Designing a minibinder against the putative mRNA interferase YoeB

This site on the putative mRNA interferase YoeB from Ferruginivarius sediminum posed a problem of mixed chemistry. Aromatic and aliphatic side chains, which favor burial, lay among charged ones, which are costly to remove from water.

Target sequence: MRRVEFSSVARRQLARVAKKRPELLSAVFESVADLRLDPFGGLNKPEPLRGSYQGYWSIRLNKKDRLVYTVADDSILVYSVEGHYNDH

Starting binder, 93 residues: MVEEILKEMKKVNSPEEVIDKMVDFAIKKAGEGDIKKAFESMYIFFKLFKGYFPEKDQKIIEEYLEKLEKALEKKDEKELKKLMLELLKKLPN

All structures and outcomes were computed rather than measured, so even plausible effects on binding remain predictions. Each design was made from the baseline, the best binder up to that point, and compared with it. Residues belong to the binder unless marked as the target's.

Design 1. Proline went in place of Val23, aspartate of Glu32, arginine of Lys89 and alanine of Leu91. In helix 2, Val23 had rested against target Leu14 and Ala15. Applied together, the mutations were predicted to be very detrimental to binding. No reliable pose emerged, perhaps because proline distorted a contact helix.

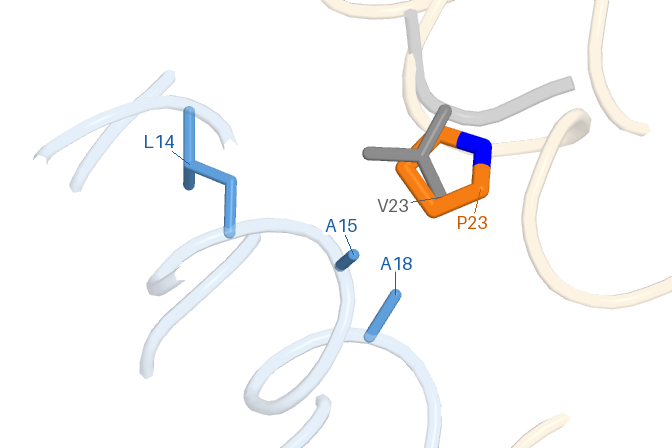
Proline in place of Val23, with the old side chain gray, the new one orange, and target Leu14, Ala15 and Ala18 blue. Dashes in these pictures mark polar contacts in a single prediction; only those that persist from model to model count as bonds in the text.

Design 2. This had glutamate in place of both Asp20 and Ala30, and methionine in place of Leu85. Asp20 had grazed target Ala15, Ala30 had met target Phe29, and Leu85 had covered target Pro22 and Ser26. Adding these was expected to weaken binding. The binder could not be placed confidently; a charge beside the aromatic ring may have been unfavorable.

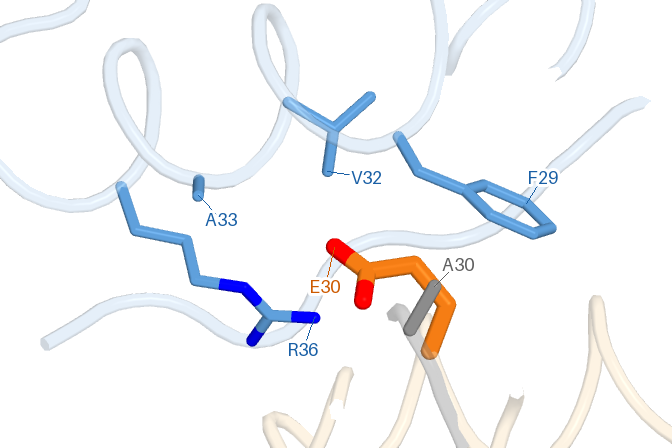
Glutamate in place of Ala30, with target Phe29, Val32, Ala33 and Arg36.

Design 3. Asparagine went in place of Asp20 and glutamine in place of Met42, a helix 3 residue that had brushed target Leu25 and Phe29. Once they were introduced, the binder became weaker in the prediction. Its pose was uncertain, possibly because glutamine made a hydrophobic edge more polar.

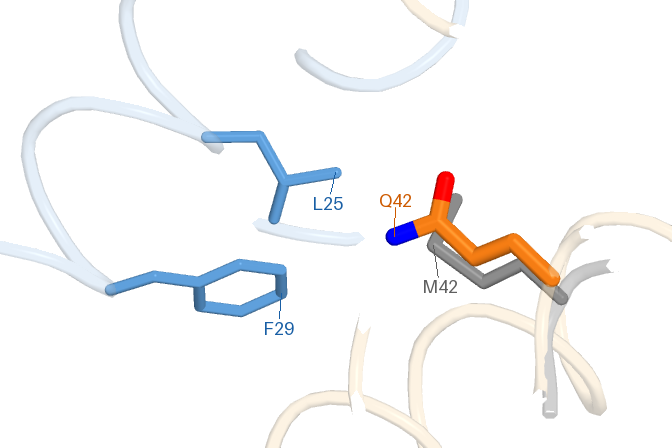
Glutamine in place of Met42, with target Leu25 and Phe29.

Design 4. Helix 2 received aspartate in place of Ile19, tyrosine of Asp24 and glutamine of Glu32. Ile19 had lain against target Lys19, and Asp24 had formed a salt bridge with target Arg11. The binder bearing these fell far below the baseline in predicted binding. No dependable pose was found, and losing either nonpolar packing or the charge pair could have contributed.

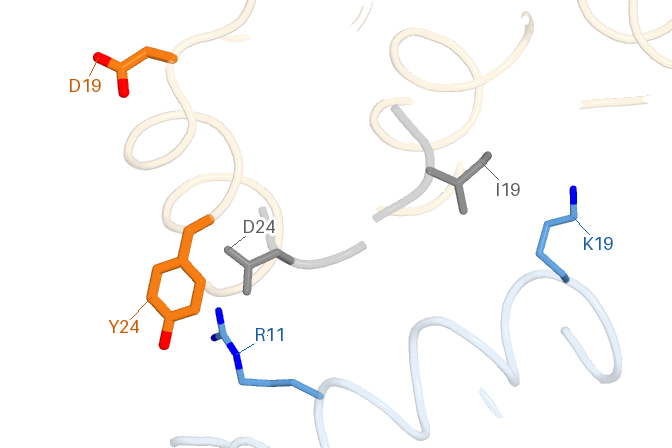
Tyrosine in place of Asp24 and aspartate in place of Ile19, laid onto the earlier pose with target Arg11 and Lys19.

Design 5. Arginine went in place of Met9 in helix 1 and aspartate in place of Glu62 in helix 4, neither previously in steady contact with the target. With these in place, the binder was predicted to outperform the baseline, and replaced it. The new residues made no steady contact either, leaving the gain unexplained.

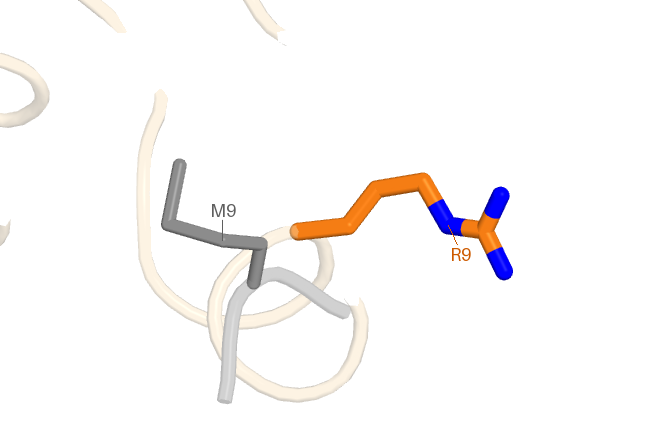
Arginine in place of Met9, with no target residue near enough to draw.

Design 6. This had glutamate in place of Lys7, glutamine of Ile19 and leucine of Met42. Only Ile19 had made substantial contact, with target Lys19. As modelled, the variant seemed likely to bind far less tightly than the baseline. It had no trustworthy pose, and this second polar replacement hinted that position 19 needed a hydrophobic side chain.

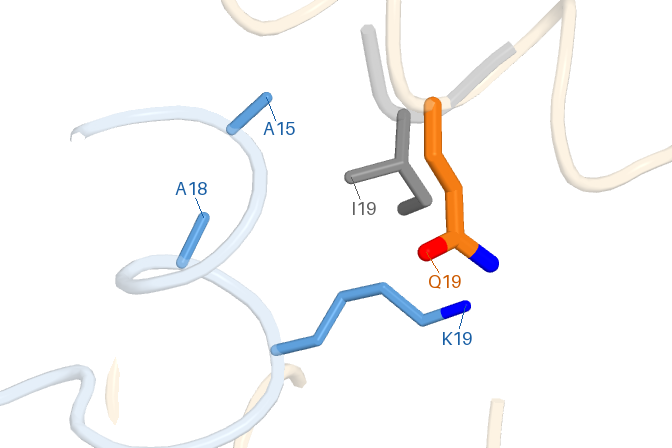
Glutamine in place of Ile19, with target Ala15, Ala18 and Lys19.

Design 7. Aspartate went in place of Glu16, which had skimmed target Lys19, and isoleucine in place of Leu85, on helix 5 against target Pro22 and Ser26. The pair was predicted to benefit binding and was kept. Asp16 now leaned on target Lys19, which gained a salt bridge from Asp20, while Ile85 and Lys89 settled against target Glu23. The shorter acid and differently branched hydrophobe may have allowed a closer fit.

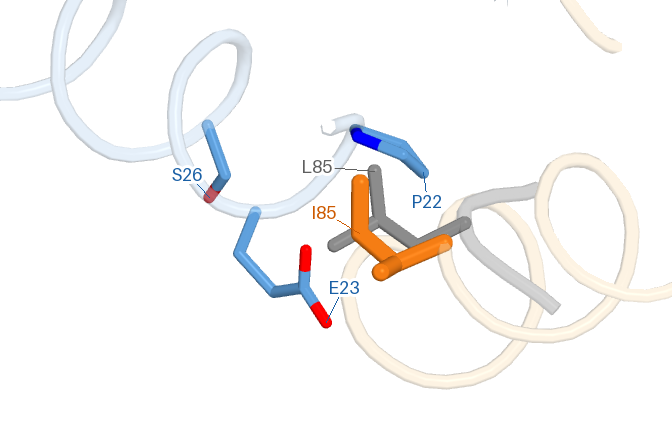
Isoleucine in place of Leu85, with target Pro22, Glu23 and Ser26.

Design 8. Phenylalanine went in place of Ile35, and tryptophan in place of both Ala38 and Leu88. The first two had touched target Phe29, the third target Pro22. Adding them was expected to make binding much weaker. Phe35 moved onto target Val32, Ala33 and Arg36, and both tryptophans found extra contacts, but Gly31 lost its backbone hydrogen bond with target Val4 and Phe39 left target Phe29. The bulk probably wedged the surfaces apart.

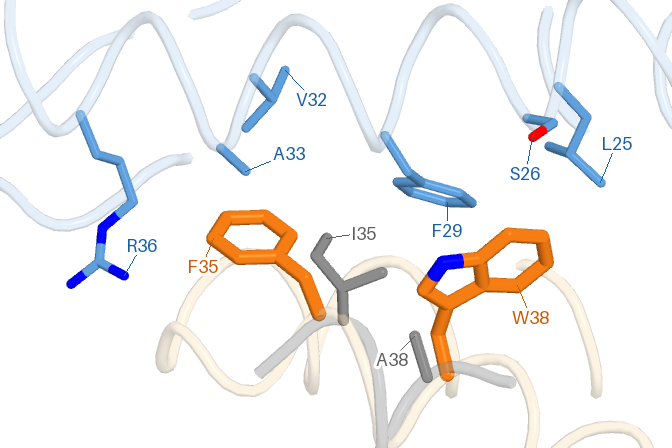
Phenylalanine in place of Ile35 and tryptophan in place of Ala38, with target Leu25, Ser26, Phe29, Val32, Ala33 and Arg36.

Design 9. This had leucine in place of Phe49, isoleucine of Met84 and arginine of Lys89. Only Lys89 had engaged the target, at its Pro22 and Glu23. Once these were introduced, predicted binding tightened, and the design became the baseline. Arg89 kept the salt bridge to target Glu23, and Met42 closed onto target Leu25, perhaps through internal repacking.

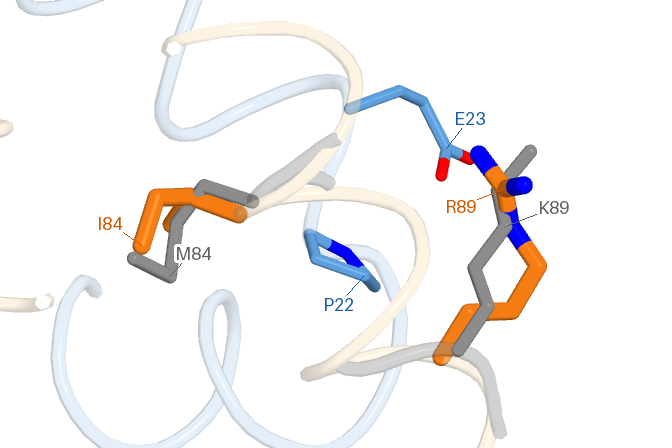
Arginine in place of Lys89 and isoleucine in place of Met84, with target Pro22 and Glu23.

Design 10. Histidine went in place of Gly31, whose backbone had hydrogen-bonded to target Val4 and Arg36, and tyrosine in place of Asn93, which had contacted target Lys19 and Lys20. The binder bearing both was computed to underperform the baseline badly. His31 lay along target Val4 to Phe6, bonding to the latter's backbone instead. Tyr93 made only faint contact, and Asp16 left target Lys19. The original backbone pairing may have depended on glycine's smallness.

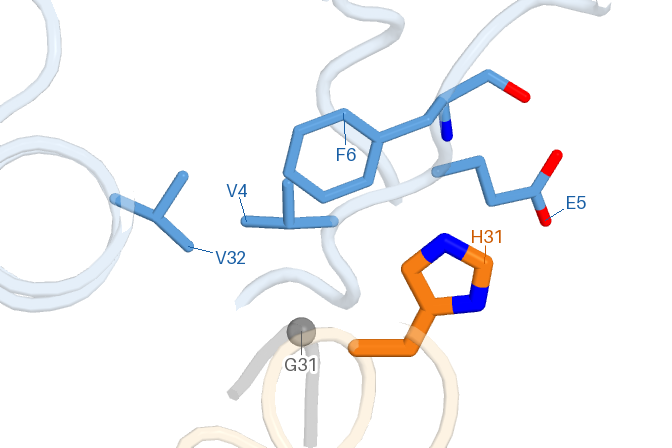
Histidine in place of Gly31, with target Val4, Glu5, Phe6 and Val32.

Design 11. Glycine went in place of Ala26, which had abutted target Phe29, and serine in place of Lys81, salt-bridged to target Glu30. With these in place, the binder trailed the baseline in predicted binding. Gly26 hardly reached the ring, and the bridge vanished. Removing alanine's methyl group may have cost both packing and helix stability.

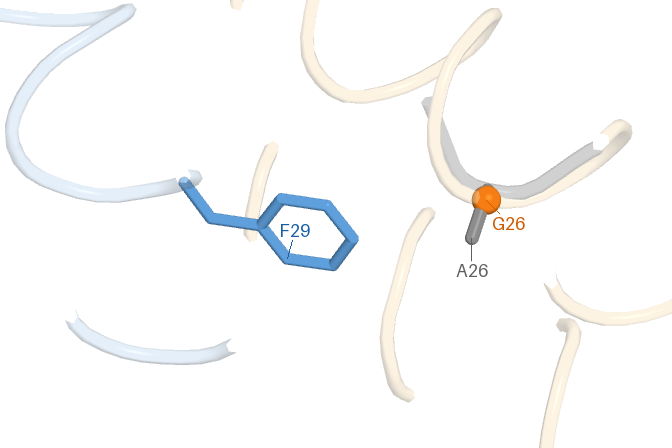
Glycine in place of Ala26, with target Phe29.

Design 12. Isoleucine went in place of Val2, outside the interface, and serine in place of Asp16, against target Lys19. By prediction, this variant might well bind as tightly as the baseline, which was retained. Ser16 hydrogen-bonded to the same lysine, apparently an even exchange.

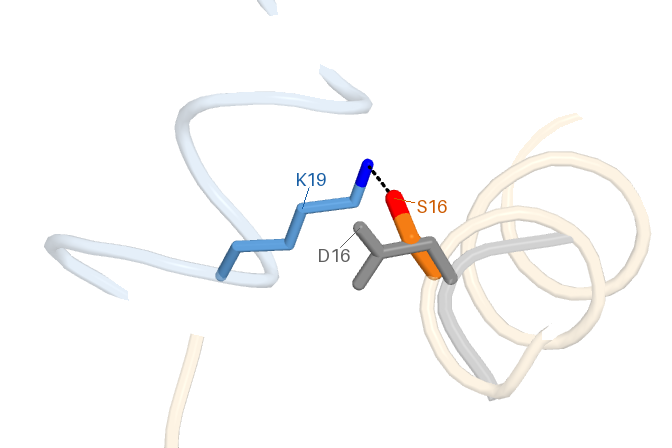
Serine in place of Asp16, with target Lys19.

Design 13. This had glutamate in place of both Asp24 and Lys81, and phenylalanine in place of the noncontacting Leu80. Asp24 by then only grazed target Arg11, while Lys81 paired with target Glu30. The mutations were predicted to be beneficial and were carried forward. Glu24 formed a salt bridge with target Arg11, plausibly through its longer reach. Glu81 made no steady contact, suggesting that the Lys81 bridge was dispensable.

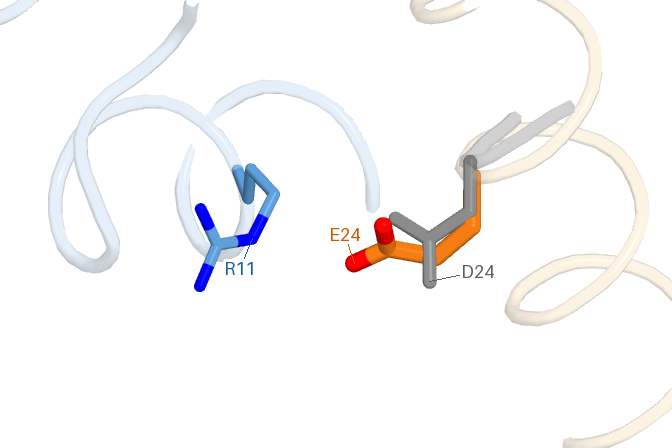
Glutamate in place of Asp24, with target Arg11.

Design 14. Tryptophan went in place of Ala26, and leucine in place of both Ile27 and Ile35. All had touched target Phe29, and Ile27 also target Phe6, Arg11 and Leu14. Adding these was expected to weaken binding greatly. Trp26 held target Phe29 and Glu81 reached it, but positions 27, 30, 35 and 38 lost it. The large indole probably displaced a close-fitting cluster.

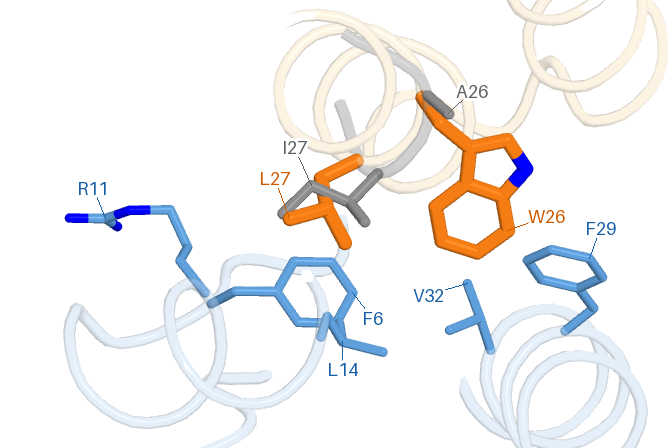
Leucine in place of Ile27 and tryptophan in place of Ala26, with target Phe6, Arg11, Leu14, Phe29 and Val32.

Design 15. Proline went in place of Glu32, which had brushed target Arg36, and glutamate in place of the terminal Asn93, against target Lys19. Once both were introduced, modelled binding became weaker. The Pro32 backbone hydrogen-bonded to target Arg36 and Glu93 paired with target Lys20, but Glu24 lost its bridge to target Arg11. That loss may have outweighed the peripheral gains.

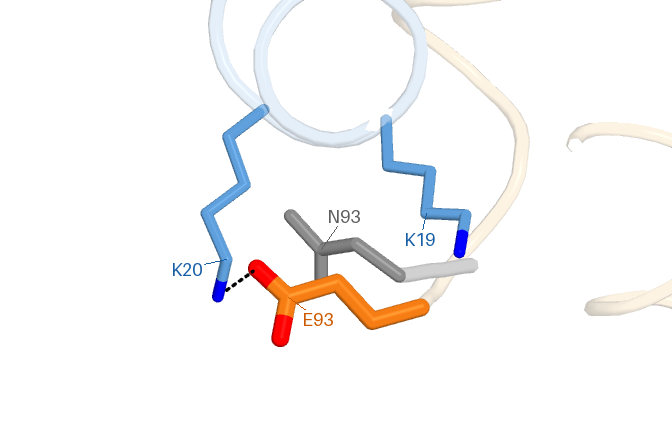
Glutamate in place of Asn93, with target Lys19 and Lys20.

Design 16. This had threonine in place of Ile27, valine of Ala30, leucine of Ile85 and glutamate of Leu88. The first two had shared target Phe29, the others target Pro22. The binder bearing them fell far short of the baseline in the prediction. The pose shifted, Thr27 kept only target Phe6, and salt bridges to target Arg11 and Lys19 broke, although Val30 and Glu88 added contacts. Polarity and crowding in the hydrophobic patches were plausible causes.

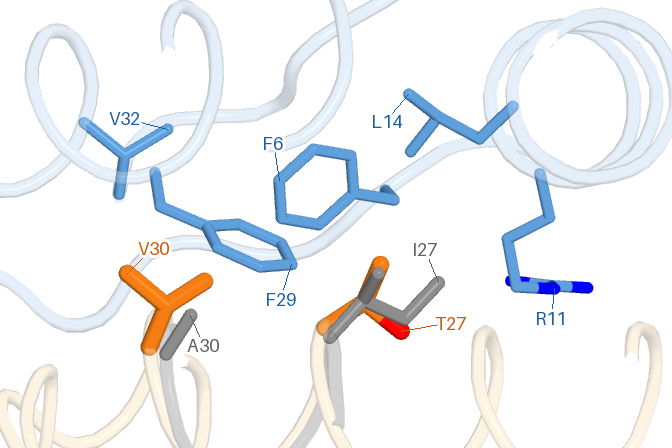
Threonine in place of Ile27 and valine in place of Ala30, with target Phe6, Arg11, Leu14, Phe29 and Val32.

Design 17. Methionine went in place of Glu32, at the fringe of target Arg36, and histidine in place of Arg89, salt-bridged to target Glu23. With these in place, the binder roughly matched the baseline's predicted binding and was not adopted. Met32 stayed marginal, Ile85 left target Ser26, and His89 hydrogen-bonded to target Glu23, perhaps standing in for the bridge.

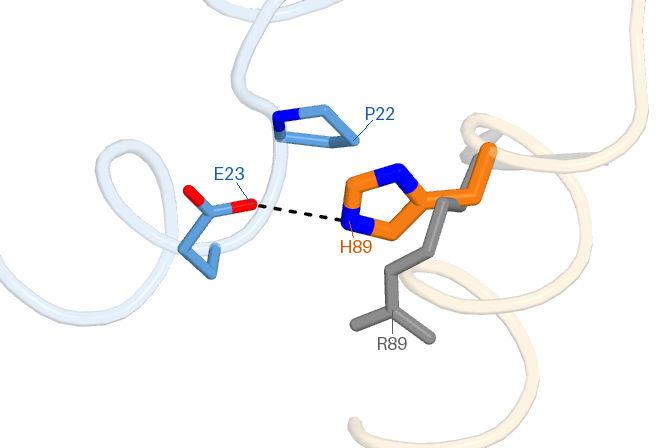
Histidine in place of Arg89, with target Pro22 and Glu23.

Design 18. Lysine went in place of both Leu6 and Asn13, tyrosine in place of Phe39 and leucine in place of Tyr52. Only Phe39, in helix 3, had a steady contact, with target Phe29. As computed, the variant might well bind more tightly than the baseline, and it was kept. Tyr39 met the same ring and the others stayed off the interface, so contacts did not explain the gain.

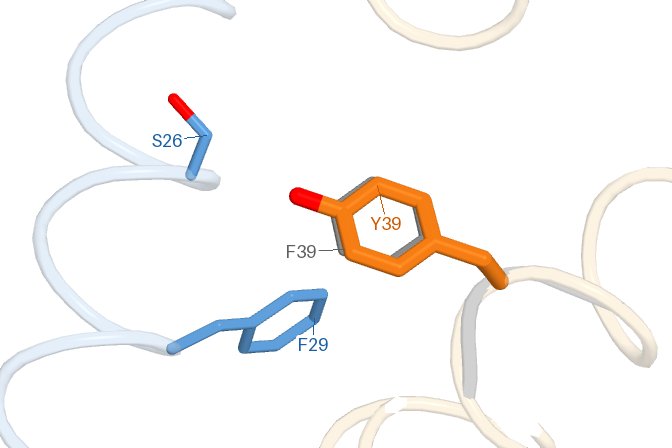
Tyrosine in place of Phe39, with target Ser26 and Phe29.

Design 18 was the best overall, combining its mutations with those of designs 5, 7, 9 and 13. It had a confidently modelled interface and was predicted to bind far better than the start.

Final sequence: MVEEIKKERKKVKSPDEVIDKMVEFAIKKAGEGDIKKAYESMYIFFKLLKGLFPEKDQKIIDEYLEKLEKALEKKDEKEFEKLIIELLRKLPN

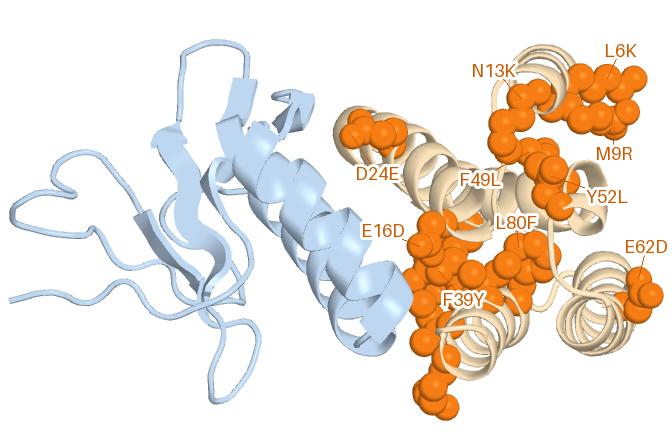
The final complex, with the target pale blue, the binder pale orange and side chains that differ from the start as orange spheres.

Because mutations always came in groups, the preferences of single positions were inferred. The predictions favored a snug hydrophobic center: aliphatic Ile19, Val23 and Ile27 along target Lys19, Ala15, Leu14 and Phe6, with alanines at 26, 30 and 38, Ile35 and an aromatic residue at 39 around target Phe29. Gly31 allowed backbone pairing with target Val4, while Ile85 and Leu88 covered target Pro22.

Around that center, the predictions favored glutamate at 24 for target Arg11, aspartate at 20 and a short polar residue at 16 for target Lys19, and a cation or hydrogen-bond donor at 89 for target Glu23. They disfavored designs with proline at 23, polar residues at 19, 27 or 88, or added bulk at 26, 30, 31, 35 or 38, even when the larger side chains made new contacts.